Target, a DUF2007 domain-containing protein from unclassified Acidobacteriota (possibly a single domain of it): MISAIVYRTWSDLEAQLIKGLLEFYGIPVRLSTDISHMLYPFTVDGLGETRILVPREAEDEAQDIIAGHQSPTGHLDA

Starting antibody Fv, numbered sequentially along each chain: VH: QVQLQESGPGLVKPSQTLSLTCSFSGFLLSLTTPGAGWIRQPSGKGLEWLAHILAYDFTSYNPSLKSRLTISKDTSKNQVSLKITSVTAADTAVYFCARPMDRRGAFGSWGQGTLVTVSS VL: DIQMTQSTSSLSASVGDRVTITCRASQSIRSSLNWYQQKPGKAVKLLIYWASSLQSGVPSRFSGSGSGTDYTLTISSLQQEDFATYFCQQARSANWTFGQGTKLEIK

The site was largely helical. Target L17, I18, L21, F24 and Y25 formed a hydrophobic patch, target E57, E61 and D64 an acidic stretch, and target G68 led into a loop running from H69 to P72. In the starting design, CDR-H2 met the patch and the loop, CDR-H3 lay against target F24, and the light chain covered the acidic stretch and reached the patch through W96.

All structures and binding changes came from computational prediction, with nothing measured at the bench. Each design was made from, and compared with, the best one so far, called the baseline.

## Design 1: heavy-chain G105Y

Heavy-chain G105Y was predicted to impair binding and was dropped. This CDR-H3 glycine had formed a backbone-to-backbone hydrogen bond with target F24, whereas tyrosine rested against target Y25 and G26. Hydrogen bonds from heavy-chain R104 to target F24 and light-chain W96 to target Y25 also disappeared, suggesting that the bulky ring disturbed its neighbours.

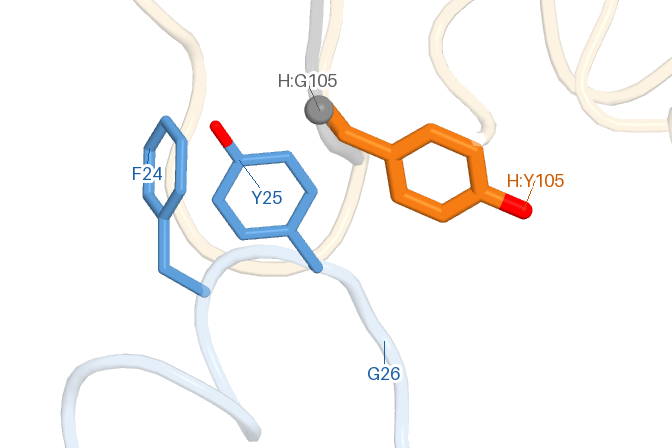
Heavy-chain G105Y beside target F24, Y25 and G26, with the old side chain gray, the new one orange and target residues blue. Throughout, dashed lines are the polar contacts of just the one model drawn; only those that persist from model to model count as bonds in the text.

## Design 2: light-chain R92Y

Light-chain R92Y, in CDR-L3, left predicted binding about the same, so the baseline stood. Tyrosine still touched target E61 but could not keep the salt bridge to target D64. A new hydrogen bond from the light-chain A94 backbone to target D64 may have offset this and losses elsewhere.

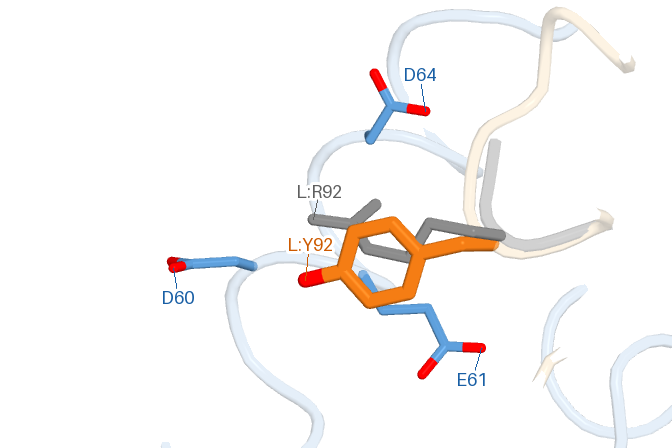
Light-chain R92Y with target D60, E61 and D64.

## Design 3: heavy-chain L54M

Heavy-chain L54M was predicted to impair binding severely and was discarded. The CDR-H2 leucine had sat against target F24. Flexible methionine may fit there less well than branched leucine, but the variant could not be placed reliably on the target, so no contacts explain the result.

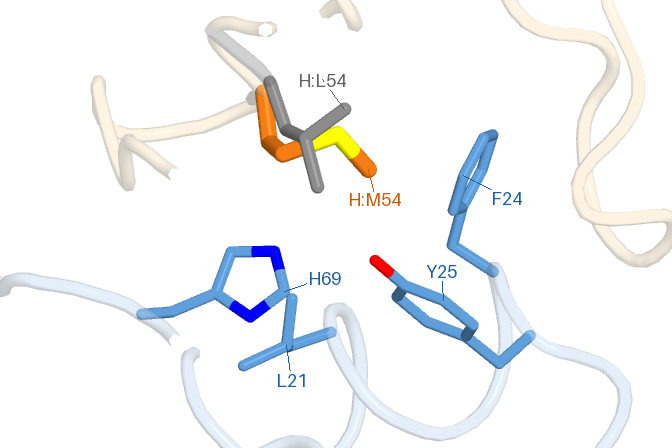
Heavy-chain L54M with target L21, F24, Y25 and H69.

## Design 4: heavy-chain Y56H

Heavy-chain Y56H, in CDR-H2, was predicted to improve binding and became the baseline. Both tyrosine and histidine leaned on target L17. A smaller, more polar ring may suit this part of the patch, though the unchanged contact does not account for the gain.

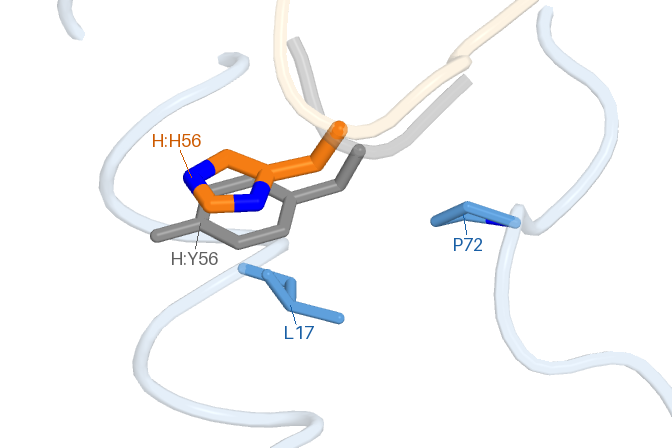
Heavy-chain Y56H near target L17 and P72.

## Design 5: heavy-chain G105A

Adding heavy-chain G105A improved predicted binding, and the baseline now carried heavy-chain Y56H/G105A. In the previous baseline, glycine only grazed target F24. Alanine formed a backbone-to-backbone hydrogen bond with it and nestled against target F24 and Y25. A methyl group probably filled a space too small for tyrosine, and may also have steadied the loop.

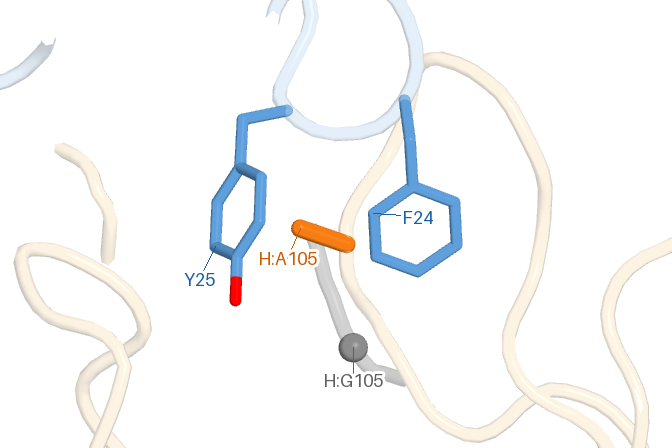
Heavy-chain G105A beside target F24 and Y25.

## Design 6: light-chain N95H

Light-chain N95H made little difference to predicted binding and was not kept. The CDR-L3 asparagine had no consistent contact with the target, and histidine merely brushed target G68. Neither side chain appeared to contribute much to the interface.

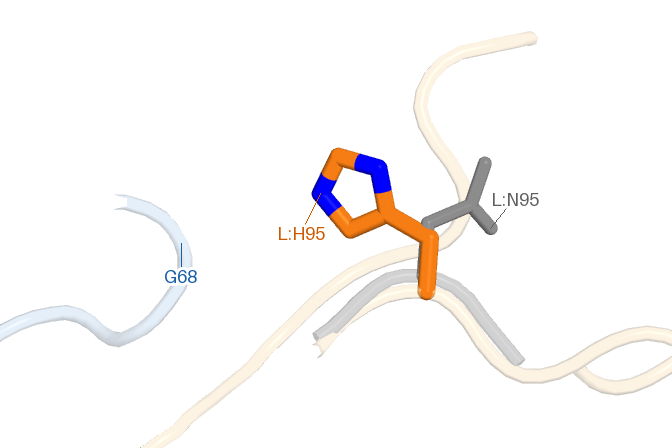
Light-chain N95H near target G68.

## Design 7: heavy-chain S60Q

With heavy-chain S60Q, predicted binding was greatly impaired, and serine stayed. This small CDR-H2 residue had rested on target H69. Glutamine touched target G68 as well and hydrogen-bonded to its backbone. However, light-chain A94 lost contact with both residues, and light-chain R92 lost its salt bridge to target D64. The longer side chain seemed to gain its contacts by crowding out the light chain.

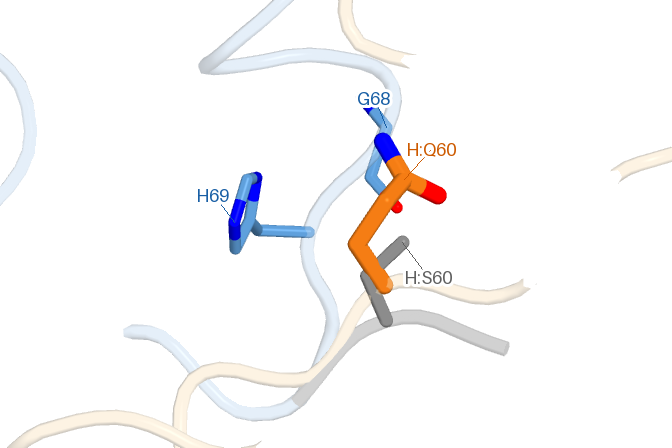
Heavy-chain S60Q with target G68 and H69.

## Design 8: heavy-chain L54Q

Heavy-chain L54Q sharply impaired predicted binding and was set aside. Glutamine kept leucine's contact with target F24 and hydrogen-bonded to target H69. Meanwhile, target H69 lost its hydrogen bond with heavy-chain H52 and its contact with light-chain A94. An amide is probably a poor match for this hydrophobic patch, and the methionine result suggests that leucine's shape mattered too.

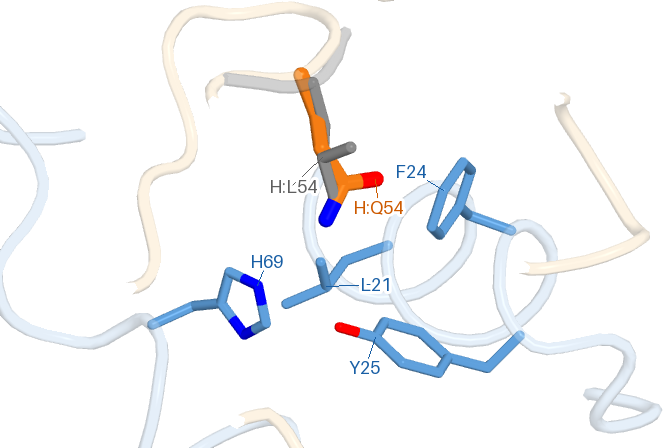
Heavy-chain L54Q among target L21, F24, Y25 and H69.

## Design 9: heavy-chain R104Q

Predicted binding was essentially unchanged by heavy-chain R104Q, which was not carried forward. The CDR-H3 arginine had bonded to target F24 backbone to backbone, while glutamine made only slight contact there. That hydrogen bond did not involve the charged side chain, which may explain the tolerance.

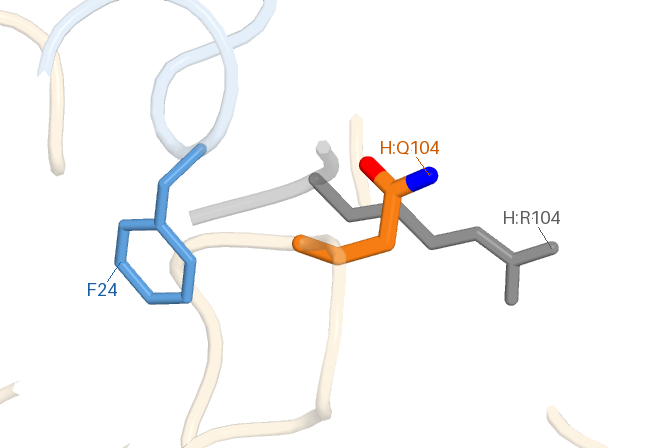
Heavy-chain R104Q next to target F24.

## Design 10: heavy-chain F58A

Heavy-chain F58A was predicted to impair binding greatly, so phenylalanine remained. Its ring had reached from CDR-H2 across target L17, I18 and L21 to H69 and S71, bridging helix and loop. Alanine scarcely reached target L21 and H69, probably leaving much of that hydrophobic surface uncovered.

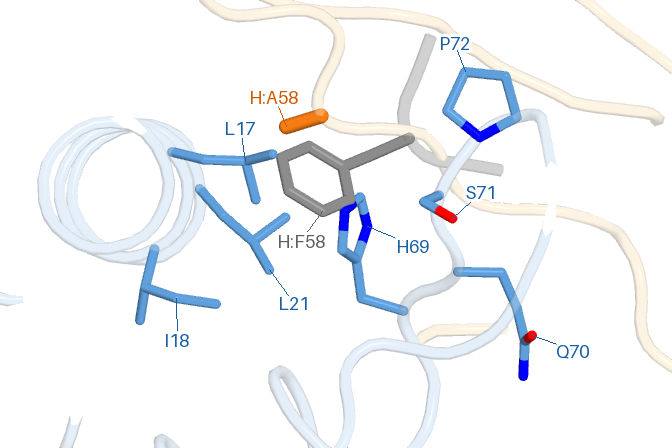
Heavy-chain F58A with target L17, I18, L21 and H69 through P72.

## Design 11: light-chain R30Y

Light-chain R30Y impaired predicted binding and was dropped. The CDR-L1 arginine had lain against target E57 and hydrogen-bonded to its backbone, but tyrosine found no lasting contact. The salt bridge from light-chain R92 to target D64 was also lost. A long, positive side chain likely suited this acidic stretch better than a neutral ring.

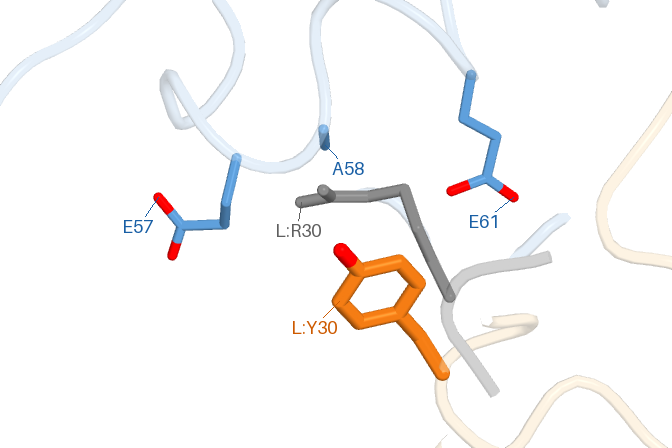
Light-chain R30Y near target E57, A58 and E61.

## Design 12: heavy-chain S60Y

Heavy-chain S60Y was predicted to impair binding severely, leaving the baseline in place. Serine had touched target H69, but the variant's position on the target was too uncertain to assign contacts. Taken with the glutamine result, this suggests little room for a large side chain here.

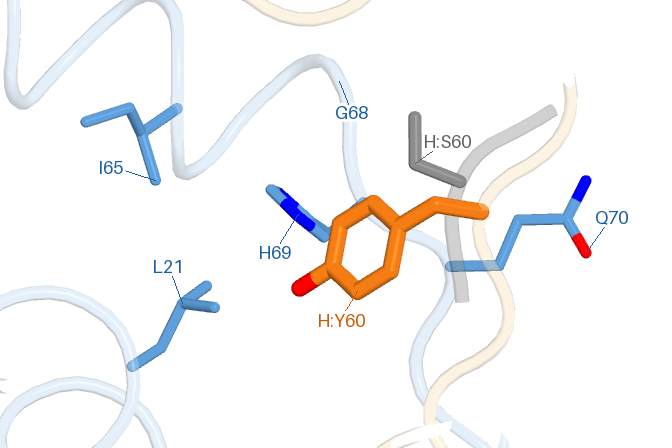
Heavy-chain S60Y laid onto the baseline's pose, with target L21, I65, G68, H69 and Q70.

## Design 13: heavy-chain D102N

Heavy-chain D102N had no appreciable effect on predicted binding and was not adopted. Aspartate and the similarly shaped asparagine both lay against target F24, so the negative charge seemed dispensable at this CDR-H3 position.

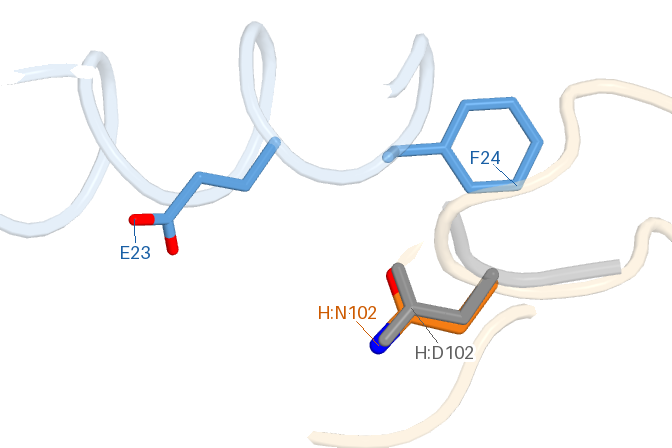
Heavy-chain D102N beside target E23 and F24.

## Design 14: heavy-chain P100I

After heavy-chain P100I, predicted binding stayed about level, and the baseline kept its CDR-H3 proline. Isoleucine preserved the contact with target F24, although heavy-chain A105 lost its backbone hydrogen bond to that residue and heavy-chain D57 no longer touched target P72. A moderately sized aliphatic side chain appeared to be an adequate substitute.

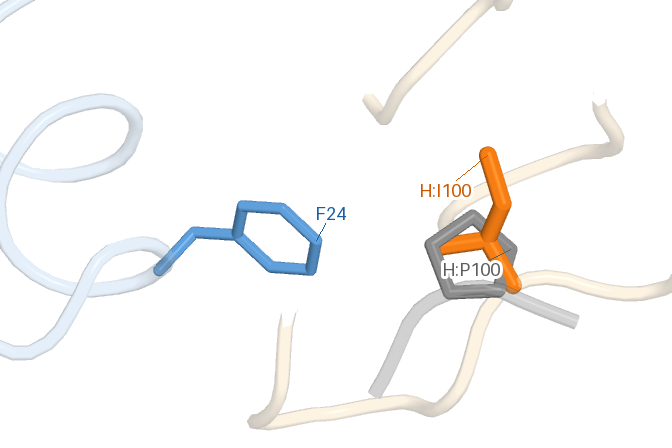
Heavy-chain P100I with target F24.

## Design 15: heavy-chain P100Y

Heavy-chain P100Y strongly impaired predicted binding and was discarded. Like proline, tyrosine touched target F24, but the antibody shifted on the target. Heavy-chain A105 lost contact with target Y25, heavy-chain D57 with target P72, and light-chain A94 with target H69. The aromatic ring was probably too large for a space that accepted proline or isoleucine.

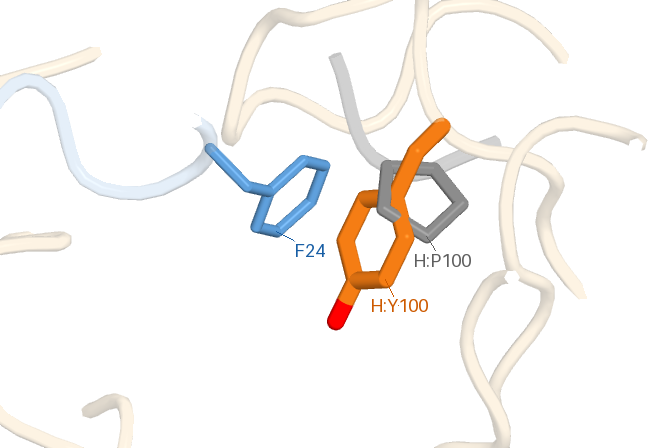
Heavy-chain P100Y next to target F24.

## The final design and the target's preferences

The best design carried heavy-chain Y56H/G105A and was predicted to improve binding greatly over the start, with a confidently modelled interface.

Final sequence: VH: QVQLQESGPGLVKPSQTLSLTCSFSGFLLSLTTPGAGWIRQPSGKGLEWLAHILAHDFTSYNPSLKSRLTISKDTSKNQVSLKITSVTAADTAVYFCARPMDRRAAFGSWGQGTLVTVSS VL: DIQMTQSTSSLSASVGDRVTITCRASQSIRSSLNWYQQKPGKAVKLLIYWASSLQSGVPSRFSGSGSGTDYTLTISSLQQEDFATYFCQQARSANWTFGQGTKLEIK

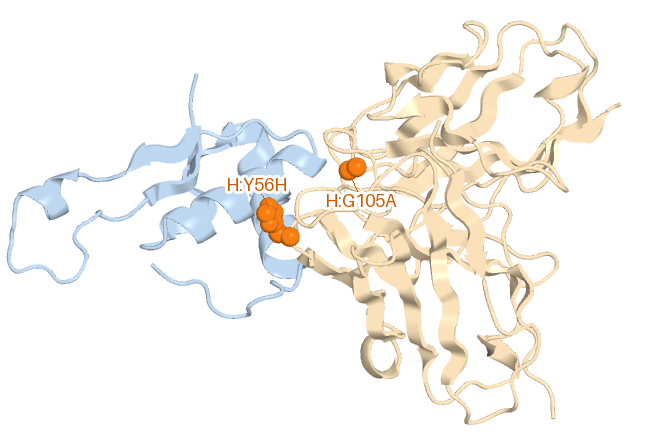
The final complex, with the target pale blue, the antibody pale orange and the heavy-chain Y56H/G105A side chains as orange spheres.

The predictions favored close, well-sized packing on the hydrophobic patch. Heavy-chain F58 supplied a large ring between the target's helix and loop, and heavy-chain H56 was preferred to tyrosine beside target L17. Around target F24 and Y25, the favored heavy-chain residues were leucine at 54, alanine at 105, and proline or isoleucine at 100, accompanied by CDR-H3 backbone hydrogen bonds and the ring of light-chain W96.

Elsewhere, the predictions favored the small heavy-chain S60 beside target H69 and the positive light-chain R30 at the acidic stretch. Light-chain positions 92 and 95 and heavy-chain positions 102 and 104 each tolerated the one substitution tried. The changes to avoid, as modelled, were bulky side chains at heavy-chain 60, 100 or 105, methionine or glutamine at heavy-chain 54, loss of the heavy-chain F58 ring, and tyrosine at light-chain 30. New hydrogen bonds to target G68 or H69 did not make up for disrupted neighbouring contacts.